Sequence variants of a minibinder against an OmpH family protein

The target is an OmpH family outer membrane protein from Bacteroidota.

Target sequence: MKNLLLGLVLFIGFGAAAQSKVAHVDSQKLLDTMPSRKAAISQLDQIQKSGVAELEEMQKAFEAAYKIFMEKGNDMPPMIKENEQNKLMRMQQNLETRQGELEQELKTYSEQLNQPILERVQKAIEIVSERKKLNYVLDQSSMTMYYKGGMDITNEVITELLILDAASTKK

Starting binder sequence: SSRREEIVKKIARPLMELASYLAKKNPDGYINLLFLALKARSPIELVESLLENADEESKKRVREVKEVVEELGKGLNARDYEKIRASIFKVD

The predicted pose of the binder on its target:
Amino acid sequence: MKNLLLGLVLFIGFGAAAQSKVAHVDSQKLLDTMPSRKAAISQLDQIQKSGVAELEEMQKAFEAAYKIFMEKGNDMPPMIKENEQNKLMRMQQNLETRQGELEQELKTYSEQLNQPILERVQKAIEIVSERKKLNYVLDQSSMTMYYKGGMDITNEVITELLILDAASTKK
Amino acid sequence: SSRREEIVKKIARPLMELASYLAKKNPDGYINLLFLALKARSPIELVESLLENADEESKKRVREVKEVVEELGKGLNARDYEKIRASIFKVD
């Protein structure tokens, strides 16, 4: 999540030679205000919790089967013992496969969320920056900086961001 | 590749070799390895469990890995261990 704005590209224009106009924005506050992000994070959390519960059940089943095999495996005919060994191997393979699937599902969903969120944030900052003729906008949540006073455009960007976010969720 | 991925590979390789050996020569030992790997939370914990609970041939092979795991494994997180564990499970 904190890496969402690491790729923010500052656009440098060639304007008047004397001074550049600089503002700052609280990118964490921008992200926290987006209804579409809040909704998606809630769904992601639900998927993760369901997946963890599934994996815990599968692990308990494997451990139970393993304990029975350790208690009785030496008493099994060789062909039956081999079948039980293969069953345990398959149970473990299924657990690993399912964990990888869940991990990939969460990764894919997170990437799908990050791209349009970053695009909307960048667009909202661009809209405000063009209106106020700004050359640079610094992200105060992603760097150590001093800015006593300065031009803070966070609330203006939120206004534009909420419009963009509402438009995206109608699909 | 990142230094973290190189460390994961350096730890995973000898454990994969152990798993491959056990799968072919000692299936009961391989099942025990799978059980211990699933319960462990780190490569160090896995090595310690194997040294305590495995057969003598497995212990001999694990001792050869111990220095690498103790030296390199302290910086690894749970996702790093999950990658190492996954390599053990794929030796069939």

Every structure and every effect on binding described here comes from computation, not from an experiment.

The starting binder has no reliably placed complex, so no contacts can be assigned to its F35, in helix 2. What does F35I do? The mutant ranks lower, and the starting design remains the parent sequence. The model cannot place this binder either, so contacts offer no explanation.

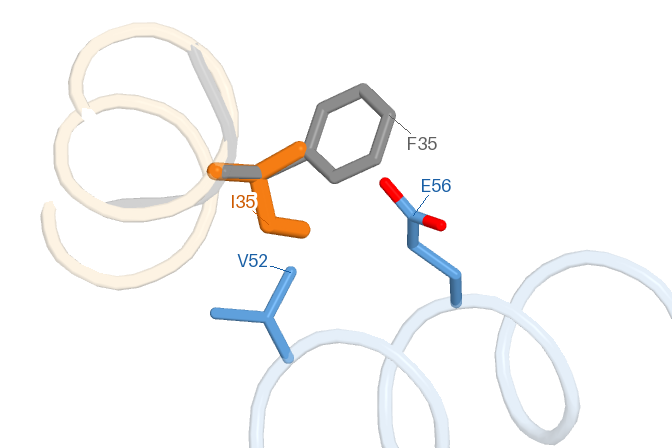
F35I near target V52 and E56, with the earlier binder laid onto the new pose, the old side chain gray, the new one orange and target residues blue. Only one of the repeated predictions is pictured each time, with dashes for its possible hydrogen bonds; the discussion ignores those that don't recur across predictions.

What about F35Y, which keeps the same binder ring and adds a hydroxyl? This mutation is predicted to improve binding and enters the parent sequence. The binder now takes a definite position, with its Y35 against target F62 and Y66. The ring probably suits these aromatic neighbors, while the hydroxyl may favor a partly exposed site, although no hydrogen bond to the target is seen.

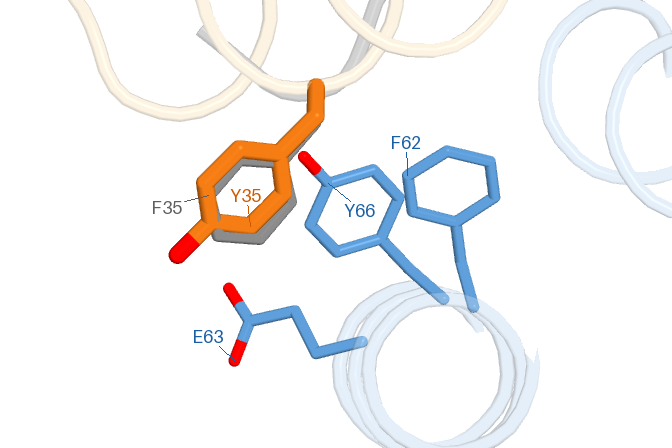
F35Y with target F62, E63 and Y66.

Binder Y30, also in helix 2, rests against target M89. How does Y30K compare? It ranks far lower and is set aside. The complex loses its well-defined arrangement, plausibly because a flexible, charged lysine replaces the broad ring surface that methionine packs well against.

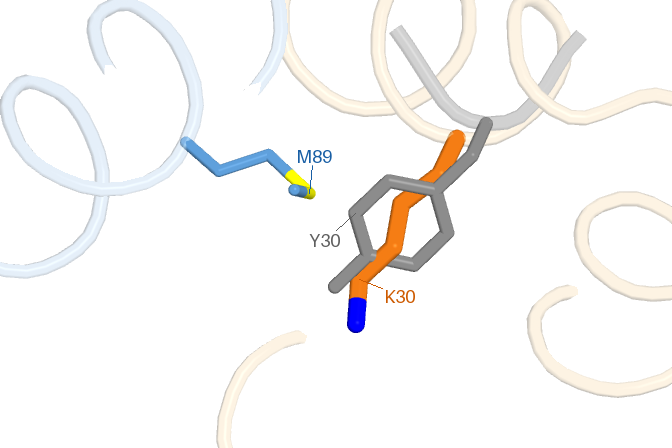
Y30K beside target M89.

Y30G removes the binder side chain facing target M89 altogether. What follows? Binding is predicted to weaken sharply, so Y30 stays. Again the binder cannot be placed with confidence. Glycine offers no side chain for packing, and its flexible backbone may also loosen helix 2.

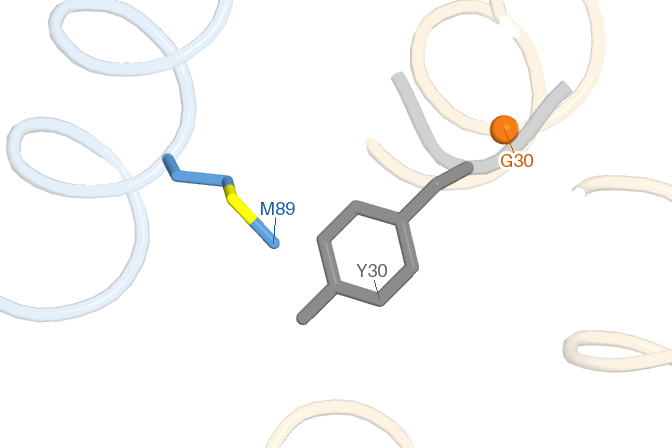
Y30G beside target M89.

Binder Y35 lies against target F62 and Y66. What is the effect of Y35M, which supplies a flexible hydrophobic chain? By the model, this mutant is much less likely to bind, and the parent sequence is unchanged. No dependable complex emerges, suggesting that hydrophobicity alone cannot stand in for tyrosine's flat ring and polar tip.

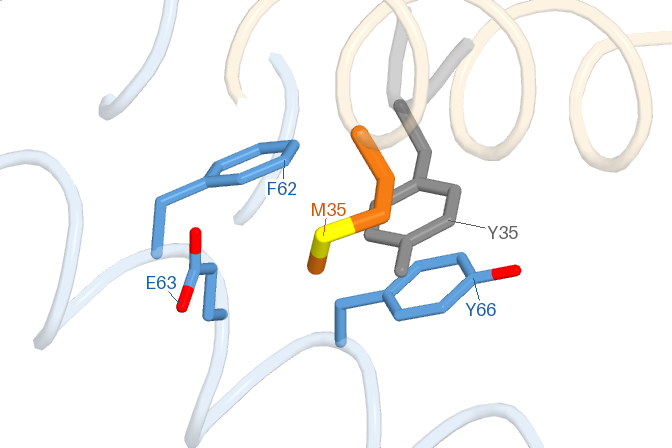
Y35M with target F62, E63 and Y66.

Binder P27, at the start of helix 2, only grazes target Q85. How does P27T fare? It is predicted to strengthen binding and is carried forward. T27 sits more fully against target Q85, binder D28 gains contact with target F69, and binder Y35 reaches target E63. Meanwhile, binder L34 leaves target M89, and binder R85 loses its salt bridge to target E96. Replacing the rigid proline may let the helix settle differently, so the benefit need not come from the threonine contact alone.

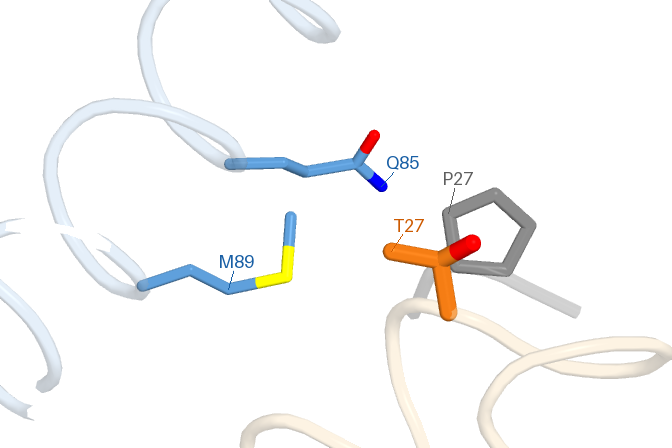
P27T with target Q85 and M89.

Binder Y30 still leans on target M89. Where does Y30L, with its smaller nonpolar side chain, rank? It ranks lower than the parent sequence, which keeps tyrosine. L30 hardly reaches target M89, although binder L38 picks up contact with target Q59. Leucine preserves a defined complex where lysine and glycine did not, albeit in a different parent sequence, but it seems too short to replace the ring.

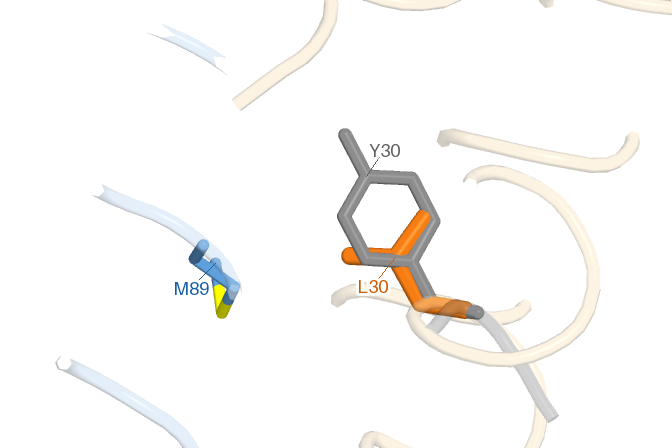
Y30L beside target M89.

Binder A23, in helix 1, makes no consistent contact with the target. What does A23K do? The mutant ranks higher and becomes the parent sequence. K23 has no consistent target partner in this mutant either, so the contacts do not explain the gain. An effect on the binder's own helix or surface charge is possible.

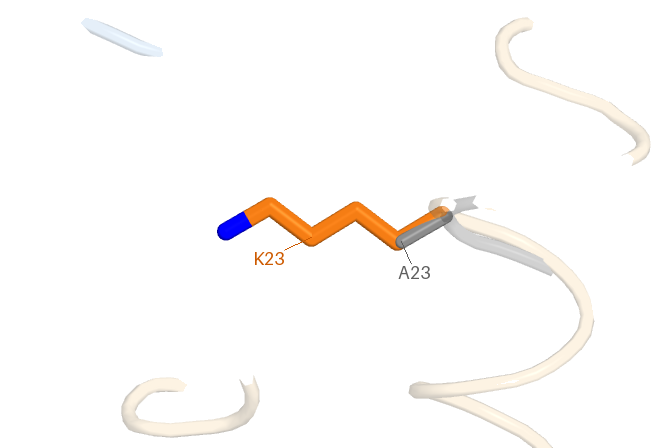
A23K, with no target residue close enough to be drawn.

Binder I31, in helix 2, nestles among target Y66, Q85, L88 and M89. What happens with I31D? The mutation is predicted to impair binding severely and is not kept. The model no longer settles on a placement for the binder. Aspartate in this largely nonpolar pocket would probably have to shed water without finding a compensating charge, while also giving up isoleucine's packing.

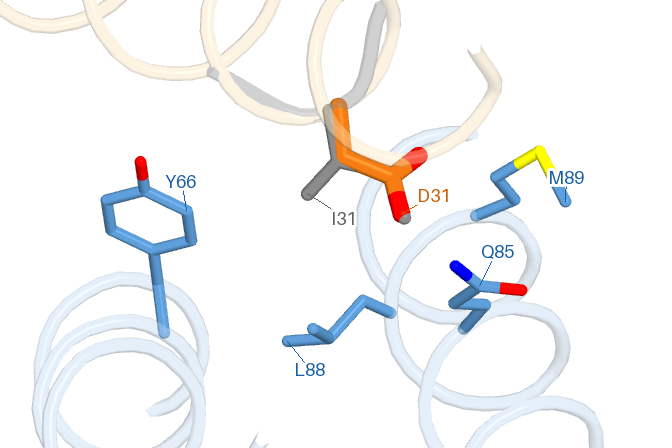
I31D laid onto the earlier design's pose, with target Y66, Q85, L88 and M89.

Binder Y35 now touches target F62, E63 and Y66. How does Y35L, which introduces a helix-favoring hydrophobic residue, compare? It ranks far lower, and tyrosine is retained. The binding arrangement becomes uncertain, as it did with methionine. Leucine presumably lacks the reach and flat face that this aromatic patch favors.

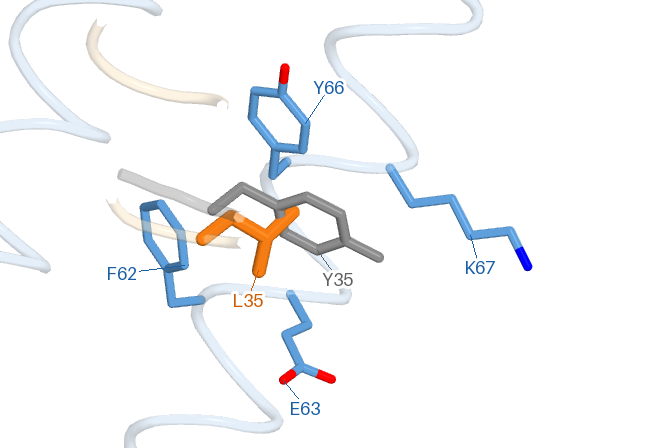
Y35L with target F62, E63, Y66 and K67.

Further along helix 2, binder K39 lies against target E63. What is the result of K39P? Predicted binding is much weaker, so K39 stays. P39 contacts target Q59 instead. Binder I31, L34 and L38 gain contacts with target F69, M89 and E63, respectively, but binder D28 leaves target F69, and the backbone hydrogen bond between binder L38 and target Q59 disappears. Proline lacks the amide hydrogen used in helical bonding and likely distorts this end of the helix, at a cost the new contacts do not repay.

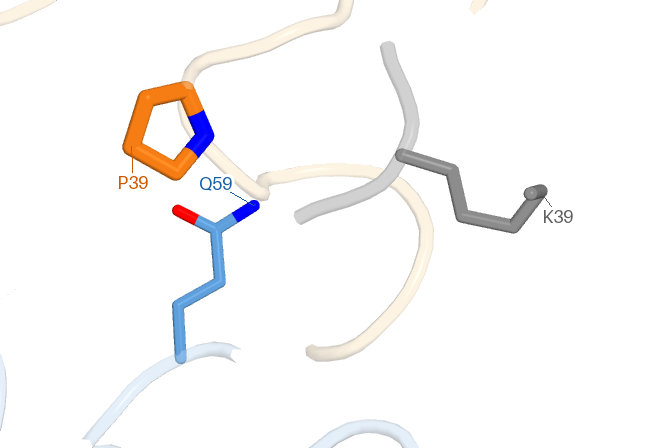
K39P near target Q59, with the earlier binder laid onto the new pose.

Y35V puts a short, branched side chain where the binder's tyrosine meets target F62, E63 and Y66. How does the model respond? It finds the mutant far less likely to bind, and the parent sequence stands. No reliable complex is obtained. Valine is probably too small to span the patch, and branching next to the backbone is also generally unfavorable in helices.

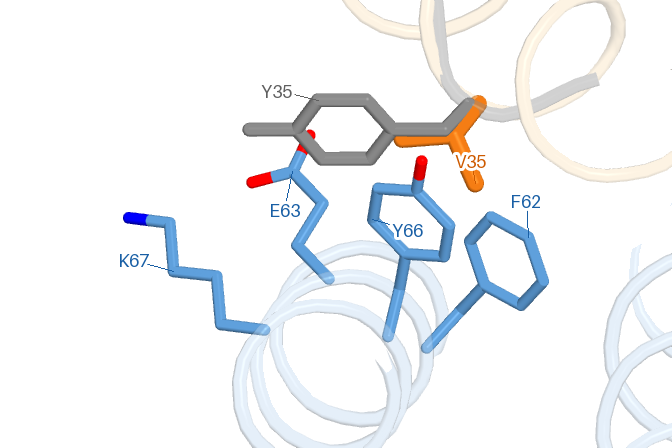
Y35V laid onto the earlier design's pose, with target F62, E63, Y66 and K67.

In helix 5, binder F89 presses against target Q92 and E96. What does trimming it with F89A do? The mutation is predicted to improve binding and joins the parent sequence. A89 makes a backbone hydrogen bond with target Q93. Binder L34 regains target M89, binder K39 forms a salt bridge with target E63, and binder L38 exchanges its backbone hydrogen bond to target Q59 for packing, while binder I31 loses touch with target M89. The bulky ring may have suited its polar surroundings poorly, with alanine allowing a better overall fit.

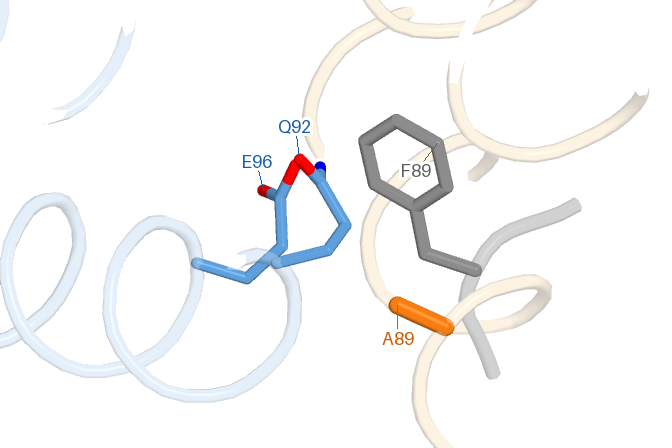
F89A with target Q92 and E96.

One turn away, binder R85 lies along target E96, forms a salt bridge with it and hydrogen bonds to target Q99. How does R85M fare? It ranks lower, so arginine remains. M85 keeps the packing against target E96 but neither polar interaction, and the salt bridge from binder K39 to target E63 is also lost. Arginine's charged tip therefore appears to contribute something that a long side chain alone cannot.

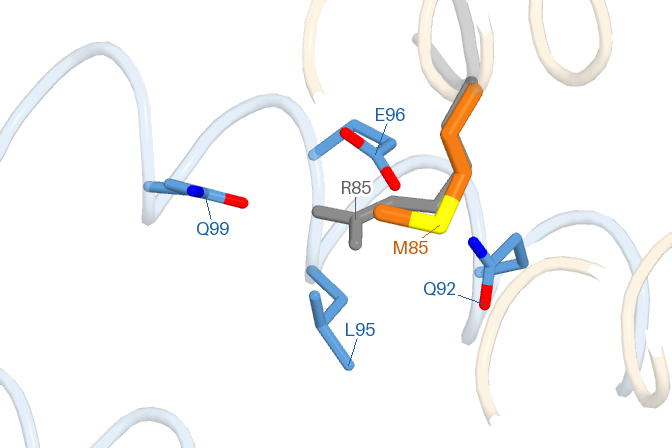
R85M with target Q92, L95, E96 and Q99.

Binder E82, also in helix 5, touches and hydrogen bonds to target Q99 while sitting near the like charge of target E103. What comes of reversing its charge with E82K? Predicted binding is essentially unchanged, and the parent sequence keeps E82. K82 still touches target Q99, but without the hydrogen bond, and forms no salt bridge to target E103. Relief of repulsion may roughly cancel the lost bond.

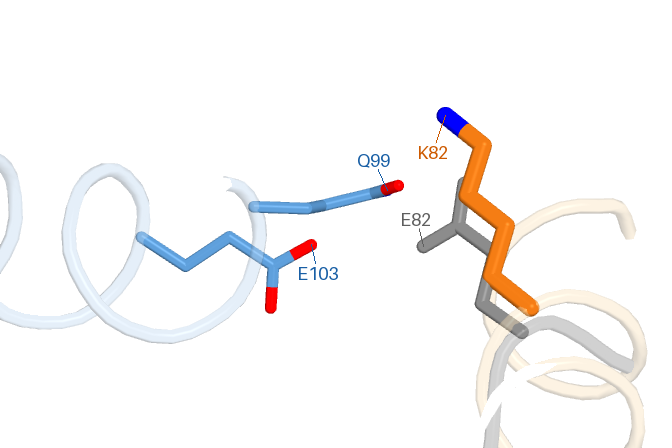
E82K with target Q99 and E103.

In the current parent sequence, binder Y35 contacts target F62 and Y66, with the acidic target E63 nearby. What does Y35K do? It is predicted to weaken binding greatly and is not adopted. The binder's position is no longer well defined. Any attraction to target E63 apparently fails to make up for losing tyrosine's fit against the two rings.

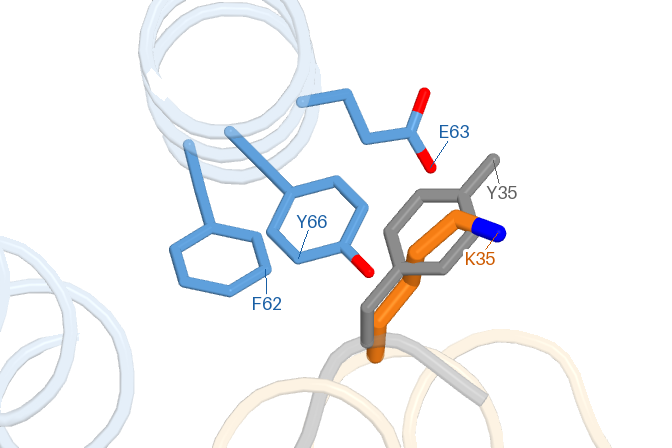
Y35K with target F62, E63 and Y66.

The best design carries A23K, P27T, F35Y and F89A. It ranks far higher than the start, and its interface is predicted with confidence.

Final binder sequence: SSRREEIVKKIARPLMELASYLKKKNTDGYINLLYLALKARSPIELVESLLENADEESKKRVREVKEVVEELGKGLNARDYEKIRASIAKVD

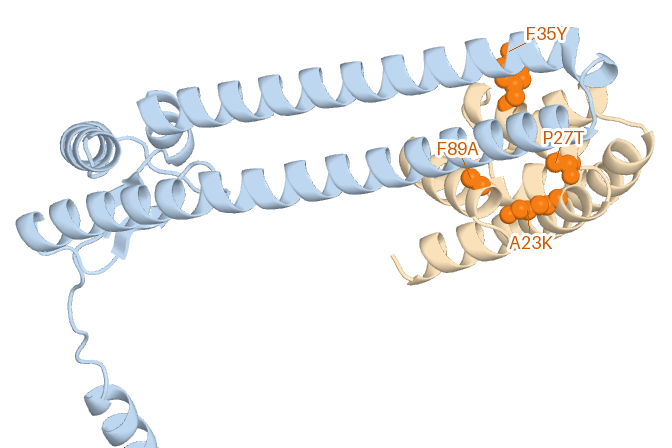
The final complex, with the target pale blue, the binder pale orange and side chains that differ from the start shown as orange spheres.

The predictions favor a binder whose helix 2 covers the target's aromatic and nonpolar surface. Binder position 35 prefers tyrosine, against target F62 and Y66, over every alternative tried. Position 31 suits a hydrophobic side chain among target Y66, Q85 and L88, and position 30 a large ring against target M89. Binder L34 and L38 extend this packing, while binder D28 pairs with target K81 and binder N32 hydrogen bonds to target Y66, though none of these four is tested by mutation. Around them, the model favors threonine at binder position 27 by target Q85, lysine at 39 opposite target E63, and lysine at 23, which touches target M89 in the final complex.

Binder helix 5 meets a more polar surface. There the predictions favor arginine at 85 for target E96 and Q99 and a small residue at 89 near target Q93, while 82 accepts glutamate or lysine. They argue against charged residues at binder positions 30, 31 and 35, against replacing either of those tyrosines with a nonaromatic residue, and against proline at 39.